The target is a glutaredoxin from Rhabditida.

Target sequence: MLRALQRSFISTSRLYSTATPKLSSELKNKIDKMVKADDVVVFMKGTQQEPMCGFSRNVKLVLDFHDVKFKDYNVLEDQELREGVKAYSEWPTIPQVFVKGEFVGGCDIVVQMHKDGEIS

Starting binder: MREELRELAFQFYRINGLNGYEILFSMPEEAARRDAADFLEEMDVEASDEIVSLFMEILKEVYNELQ

Co-folded model of the target and the binder:
């Protein structure tokens, strides 16, 4: 029992995640403008011309298949933005998809909608 | 170590869904390993080649449990 509690305590008390960059009001305002700059905005690793990870690539592939135009932002060029958008959306990974200024999900949501035939 | 990576595998599927398995393991191995390493680093785990290999094995084990 005590050893299981120690393991659970270590897992649940990992403090490093609380040290992630805080979201300044200046960065929040910048991200607000970015997510509202187009009907569909994607924060991704790489660009829609050259995706740099499989998850970002799959978001691009699904959106392209359905002729959804989107504005991309390459977070690999801006680490402050990469960490800021995670704080902004409260989602821990990239890619992140915004529709009309609202966070809708990452790769999972987009790929699942495609598989379910719900994008049309 | 192994137990920690197992918890991260459950979190991988919570974030990426079961579709995450097909995306990761349909890529060439080098690309898949890079994406797996990126996930581990995002979760504050140092992603040595040994740890990445073990994590990818555990991802397969957990996938089979979740099906």
């Amino acid at each position: 029992m005590l050893r299981a509690l120690q393991r659970s305590f270590i897992s649940t008390s990992r403090l490093y995640s609380t040290a992630t960059p805080k979201l300044s009001s200046e960065l929040k305002n910048k991200i607000d403008k970015m997510v509202k700059a187009d009907d569909v905005v994607v924060f991704m690793k790489g660009t829609q011309q050259e995706p740099m990870c499989g998850f970002s690539r799959n978001v691009k592939l699904v959106l392209d298949f359905h002729d959804v135009k989107f504005k991309d932002y390459n977070v690999l060029e801006d680490q402050e933005l990469r960490e800021g958008v995670k704080a902004y959306s409260e989602w821990p990974t990239i890619p992140q998809v915004f529709v009309k200024g609202e966070f809708v999900g990452g790769c999972d949501i987009v790929v699942q909608m495609h598989k379910d035939g719900e994008i049309s | 170590m192994r137990e920690e990576l197992r918890e991260l595998a459950f979190q991988f599927y919570r974030i990426n869904g079961l579709n995450g398995y097909e995306i990761l393991f349909s890529m060439p191995e080098e690309a898949a390993r890079r994406d797996a390493a990126d996930f581990l680093e995002e979760m504050d785990v140092e992603a040595s080649d040994e740890i990445v290999s073990l994590f990818m094995e555990i991802l397969k084990e957990v996938y089979n449990e979740l099906q």

All structures and binding outcomes here are computed, not measured.

## Candidate 1

Does editing the binder with G17→D/G20→M/D35→V weaken binding?

Yes, predicted binding is far weaker, and the starting design remains the baseline. Binder D35, in helix 3, rests against target C53 and hydrogen-bonds to the backbone of target G54, which valine's side chain cannot do. Binder G17 (loop) and G20 (helix 2) graze target D108 and F55 respectively, so larger residues may crowd the interface. The variant cannot be placed reliably, and no single edit can be blamed.

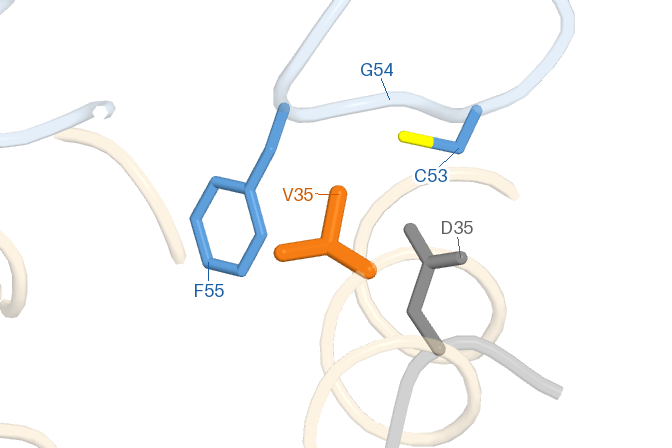
D35→V beside target C53, G54 and F55, with the old side chain gray, the new one orange and target residues blue. These views use one predicted model apiece and draw its polar contacts as dashes; a bond that most other predictions lack is treated as absent in the text.

## Candidate 2

Can the E7→A variant out-bind the baseline?

No, it is predicted to tie and is not kept. Neither residue at this helix 1 position makes lasting contact with the target. Elsewhere, target K115 loses its packing with binder N19 and its salt bridge with binder E22, which suggests that those contacts contribute little.

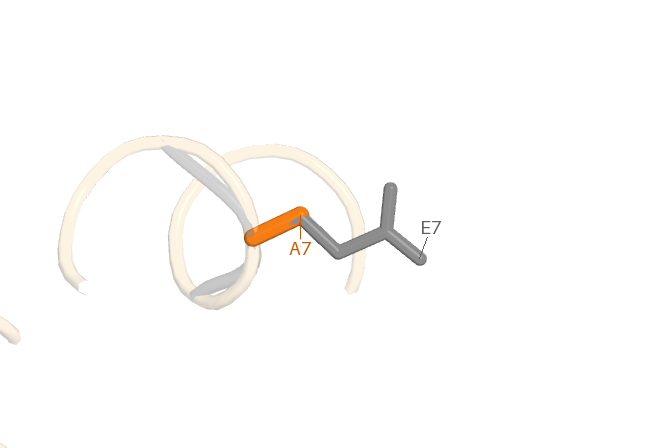
E7→A, with the old binder laid onto the new pose and no target residue near enough to draw.

## Candidate 3

How does F12→W affect the thermodynamic favorability of binding?

It goes down in the prediction, so F12 stays. This helix 1 phenylalanine lies against target F55. Tryptophan is also aromatic, but its larger ring system may not fit the same space, and the variant's placement is uncertain.

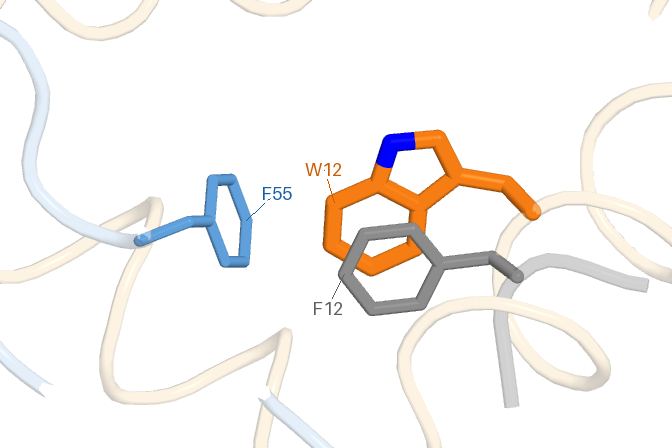
F12→W beside target F55.

## Candidate 4

Does I23→N weaken binding?

Yes, modelled binding drops sharply, and I23 is retained. From helix 2, the isoleucine nestles against target G54, F55 and N58. The variant has no dependable pose, but a likely explanation is that asparagine gives up hydrophobic packing and brings an amide that is costly to bury.

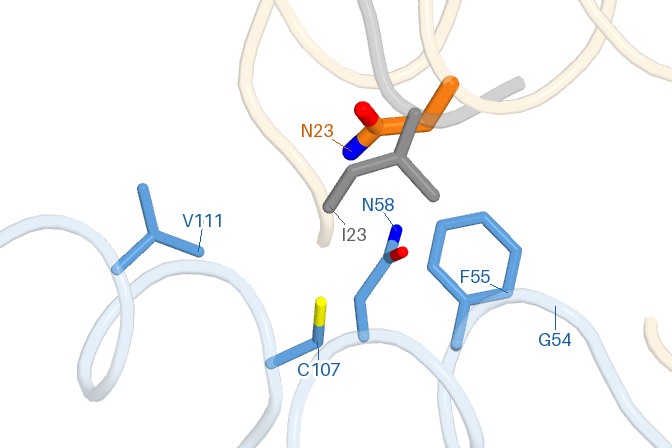
I23→N with target G54, F55, N58, C107 and V111.

## Candidate 5

Can E3→V make the binder out-bind the baseline?

No, computed binding is about the same, and the edit is dropped. Neither glutamate nor valine at this helix 1 position touches the target consistently, which probably explains why removing a charge matters so little.

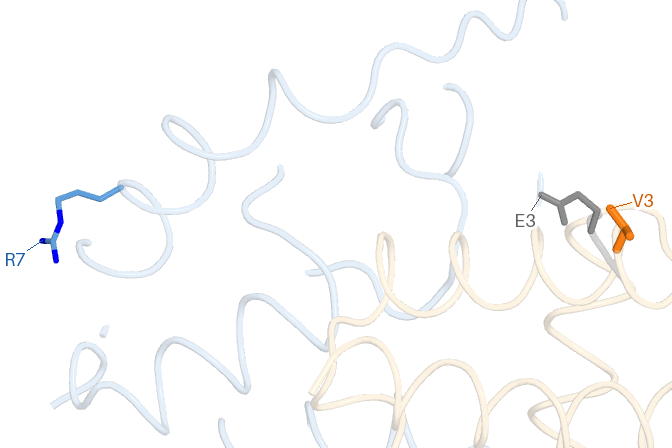
E3→V with target R7.

## Candidate 6

What does D35→R do to the favorability of binding?

Predicted favorability falls steeply, so D35 stays. The binder's short aspartate fits against target C53 and bonds to the backbone of target G54. Backbone NH groups are good partners for a carboxylate, whereas arginine is long, positive and itself a hydrogen-bond donor. That mismatch may be why no convincing bound arrangement emerges.

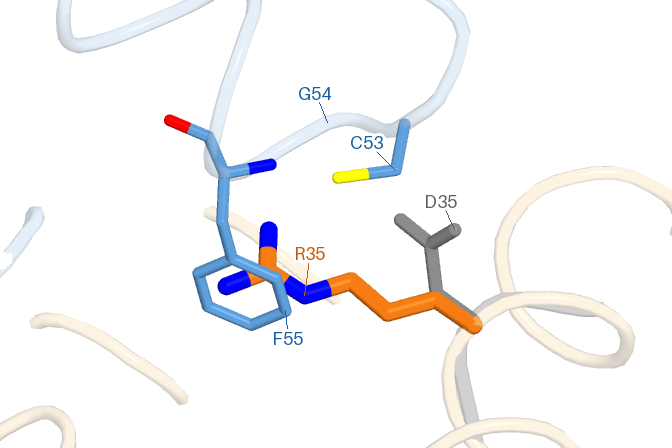
D35→R near target C53, G54 and F55, with the variant laid onto the earlier design's pose.

## Candidate 7

Is binding weakened by F12→I/N16→K/G17→N?

Yes, it is predicted to be much weaker, and none of the edits is kept. Binder F12 and N16, both in helix 1, lean on target F55, while binder G17 skims target D108. The edits remove an aromatic ring, add a positive charge and restrict a flexible loop residue. Any of these could hurt, and the new contacts are too uncertain to interpret.

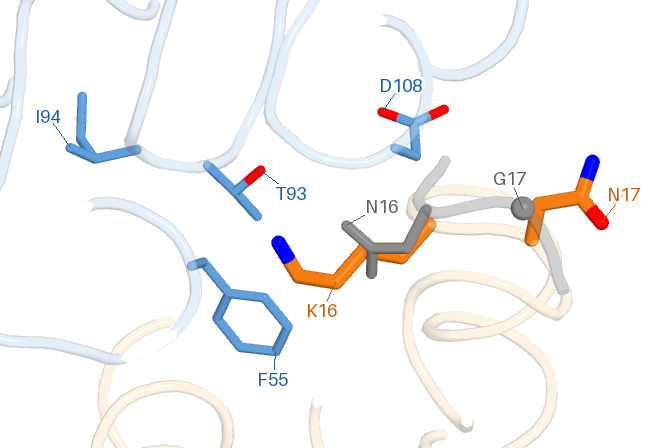
N16→K/G17→N with target F55, T93, I94 and D108.

## Candidate 8

Can the N16→E variant bind more tightly than the baseline?

Yes, by a large predicted margin, and it becomes the baseline. Binder residue 16 sits against target F55 both before and after, while binder N19 stops packing against target K115. These contacts do not explain the gain. One possibility is that a longer, negatively charged side chain better suits the polar groups nearby.

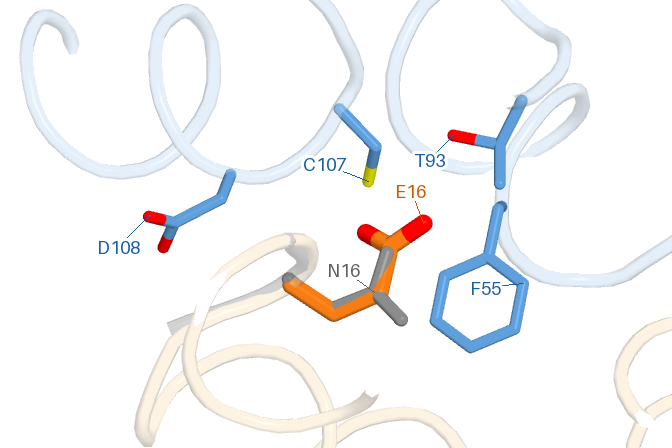
N16→E with target F55, T93, C107 and D108, the old binder laid onto the new pose.

## Candidate 9

How is the favorability of binding affected by M27→Q?

It is essentially unaffected in the calculation, so the baseline keeps M27. This loop methionine lies against target G54, whereas glutamine only brushes target G54 and R57. Binder D35 also gains contact with target F55. The methionine's packing therefore seems easy to replace.

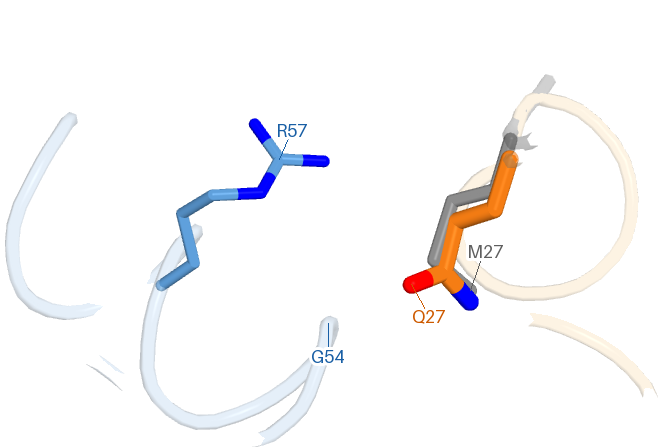
M27→Q beside target G54 and R57.

## Candidate 10

Does I15→D/N19→Y/R33→K weaken binding?

Yes, the predicted loss is large, and the set is discarded. Binder I15, in helix 1, covers target W91, P92 and T93. Binder N19, in helix 2, hydrogen-bonds to target D108, Q112 and K115 and touches V111. With no trustworthy pose for the variant, the charge at 15 and the bulk at 19 are only suspects, though likelier ones than the mild change to binder R33, a helix 3 residue without stable target contact.

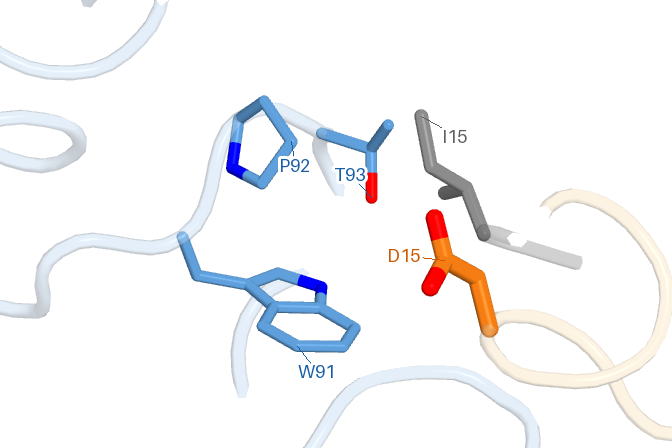
I15→D against target W91, P92 and T93.

## Candidate 11

Can the L40→M variant out-bind the baseline?

Yes, it is predicted to, and M40 joins E16 in the baseline. Neither leucine nor methionine at this helix 3 position holds a contact with the target, so direct contacts offer no explanation. The more flexible methionine might adjust packing within the binder.

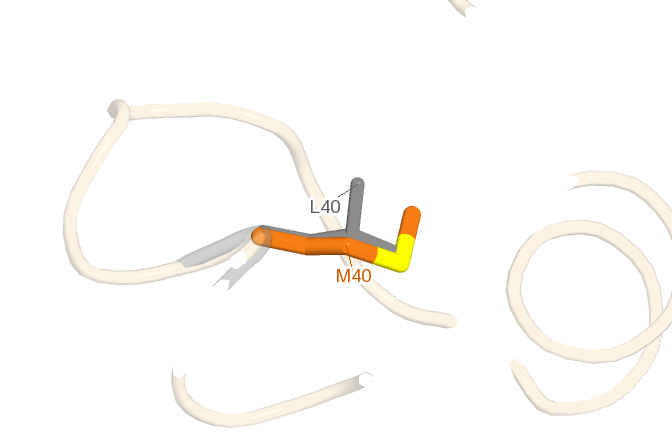
L40→M, with the old binder laid onto the new pose and no target residue within drawing range.

## Candidate 12

How does E16→Q/N19→A/M27→Q change the thermodynamics of binding?

Binding becomes far less favorable in the model, and the baseline stands. In that baseline, binder E16 touches target F55 and hydrogen-bonds to target T93; neutral Q16 keeps only the packing. Binder A19 cannot make asparagine's bonds to target D108, Q112 and K115, and hardly reaches V111 and K115. The salt bridge from binder E22 to target K115 also disappears.

Binder Q27 gains a hydrogen bond to target R57, but the lost polar contacts probably outweigh it. The shares of positions 16 and 19 cannot be separated.

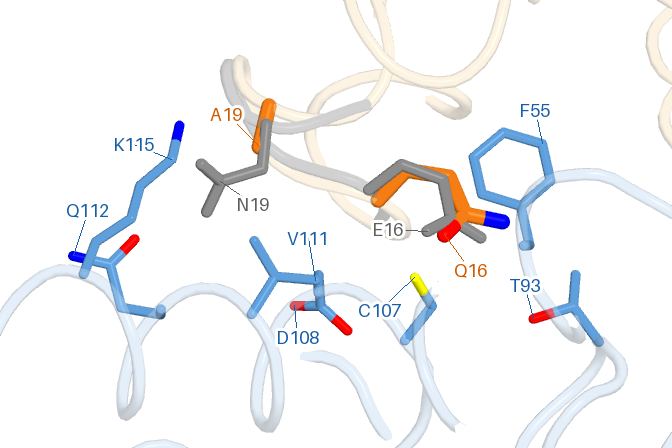
E16→Q/N19→A with target F55, T93, D108, V111, Q112 and K115.

## Candidate 13

Does M27→Q alone weaken binding, now that the binder carries M40?

No, predicted binding looks unaffected, and the baseline is unchanged. Methionine grazes target G54, and glutamine grazes both G54 and R57. Binder R34 gains a hydrogen bond to the backbone of target M52, while binder E42 loses its packing against target T93. The tie points to the edits at 16 and 19 as the source of the previous candidate's loss.

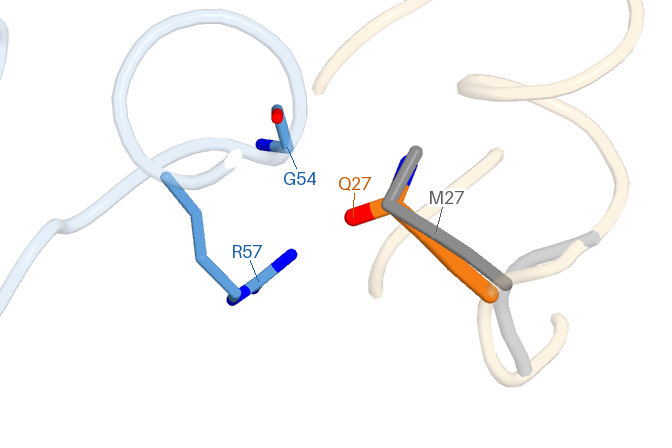
M27→Q near target G54 and R57.

## Candidate 14

Can the M27→N/M43→L/D44→V variant out-bind the baseline?

No, it falls far short in the prediction and is set aside. Binder M43, in helix 3, rests on target P92, a contact that branched leucine may not reproduce. In the binder's loops, M27 only skims target G54 and D44 has no persistent target partner, though valine could alter the loop's shape. The variant's pose is unresolved, as is the cause.

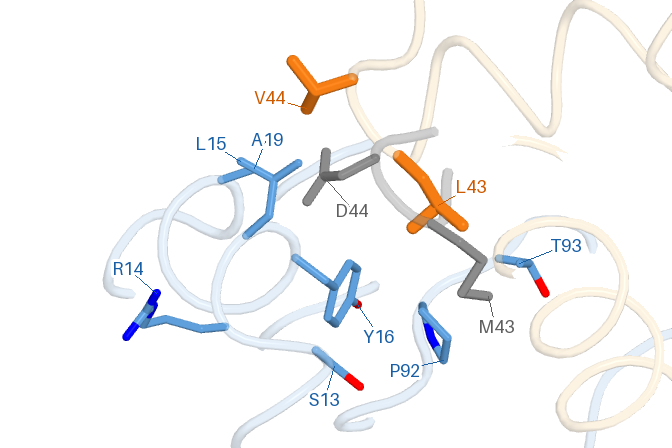
M43→L/D44→V with target P92 and T93, along with target S13, R14, L15, Y16 and A19.

## Candidate 15

What happens to the favorability of binding with E16→R/G20→W/D35→I?

Computed favorability goes down greatly, and nothing is carried forward. Arginine reverses the charge that faces target T93, tryptophan adds bulk where glycine just reaches target F55, and isoleucine removes the carboxylate that bonds to the backbone of target G54. Each is a plausible liability, but they arrive together and yield no reliable model of the complex.

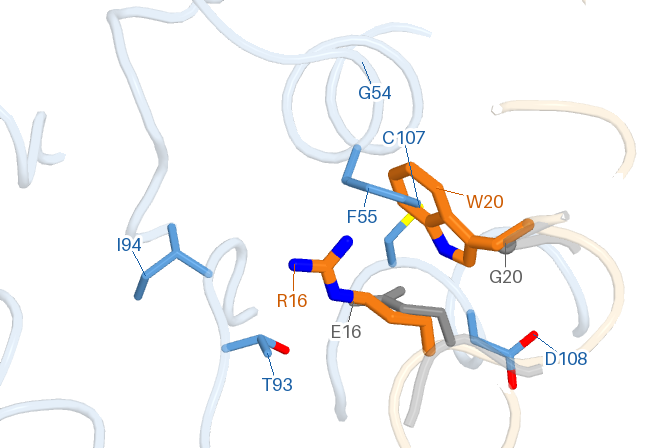
E16→R/G20→W near target G54, F55, T93, I94, C107 and D108, with the variant laid onto the earlier design's pose.

## Candidate 16

Does E16→H weaken binding?

Yes, predicted binding is far weaker, so E16 stays. Histidine still lies against target F55 but loses the hydrogen bond to target T93, and renewed packing between binder N19 and target K115 does not compensate. Asparagine, glutamine and histidine all touch target F55 from this position, so glutamate's advantage probably comes from its charge and reach.

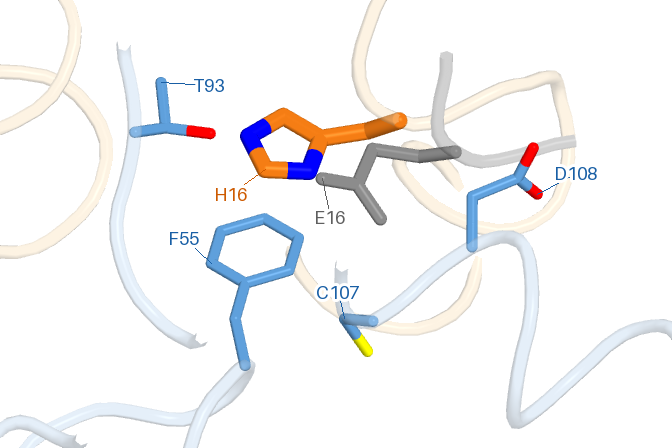
E16→H with target F55, T93, C107 and D108.

## Candidate 17

Can Y21→F/M27→Q/D44→G give tighter binding than the baseline?

Yes, modelled binding improves, and all three edits enter the baseline. Binder positions 21 (helix 2) and 44 (loop) have no lasting target contact before or after. Binder Q27 brushes target R57 as well as G54, and binder D35 gains packing against target F55.

Since M27→Q alone ties, the gain presumably involves at least one of the other edits. Removing a hydroxyl or loosening a loop could help the binder settle, but the contacts do not establish this.

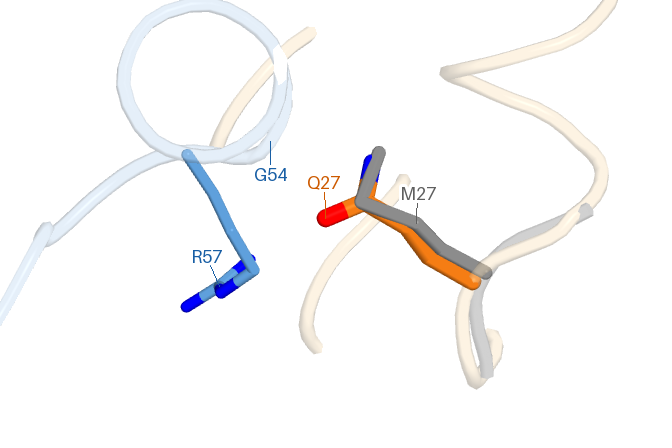
M27→Q alongside target G54 and R57.

## Candidate 18

How is the thermodynamic favorability of binding affected by I15→D alone?

It goes down sharply in the prediction, and I15 is retained. Isoleucine spans target W91, P92 and T93, whereas aspartate keeps only T93. The binder shifts, and its helix 3 residues F39 and M43 lose their packing against target T93 and P92 respectively. This largely nonpolar patch appears to need a hydrophobic partner, which may also hold neighboring contacts in place.

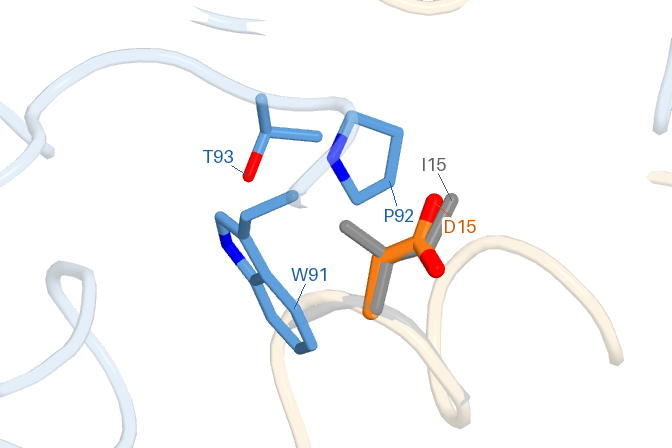
I15→D with target W91, P92 and T93, the old binder laid onto the new pose.

## Candidate 19

Does N19→H weaken binding?

Yes, it is predicted to, so N19 stays. Histidine preserves the hydrogen bonds to target D108, Q112 and K115 and the contact with V111, and adds packing against Q112 and K115. Binder E22 loses its salt bridge to target K115, but that bridge also vanishes with E7→A at no evident cost. The contacts thus leave the loss unexplained, though the ring may fit this polar site less comfortably than a small amide.

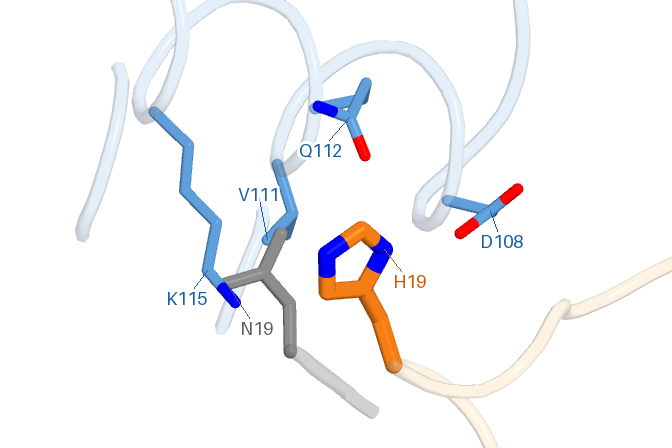
N19→H among target D108, V111, Q112 and K115.

## What this target wants

The best design overall is candidate 17, which carries N16→E/Y21→F/M27→Q/L40→M/D44→G and is predicted to bind far better than the start, with a confidently modelled interface.

Final binder: MREELRELAFQFYRIEGLNGFEILFSQPEEAARRDAADFMEEMGVEASDEIVSLFMEILKEVYNELQ

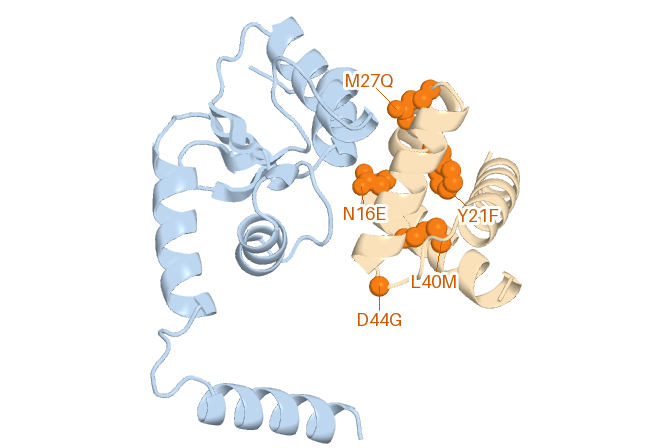
The whole final complex, with the target pale blue, the binder pale orange and side chains that differ from the start as orange spheres.

The predictions favor well-fitted hydrophobic side chains on two target patches. Binder F12 and I23 meet target F55, while binder I15, F39 and M43 cover the target loop from W91 to T93.

Around these patches, they favor specific polar partners. Binder position 16 prefers glutamate, which bonds to target T93 and gives the largest predicted gain from a single edit. Position 35 prefers aspartate for the backbone of target G54, and position 19 a compact asparagine for target D108, Q112 and K115. Binder D38 and E42 form salt bridges with target K45, and E42 also with target R82 and K86, although no candidate tests either acid. Changes without direct contact, such as L40→M, can also improve predicted binding.

The predictions disfavor tryptophan at binder position 12, aspartate at 15, histidine at 16 or 19, asparagine at 23 and arginine at 35. Replacing binder G17 or G20 also looks risky, but those edits appear only alongside other likely causes of loss.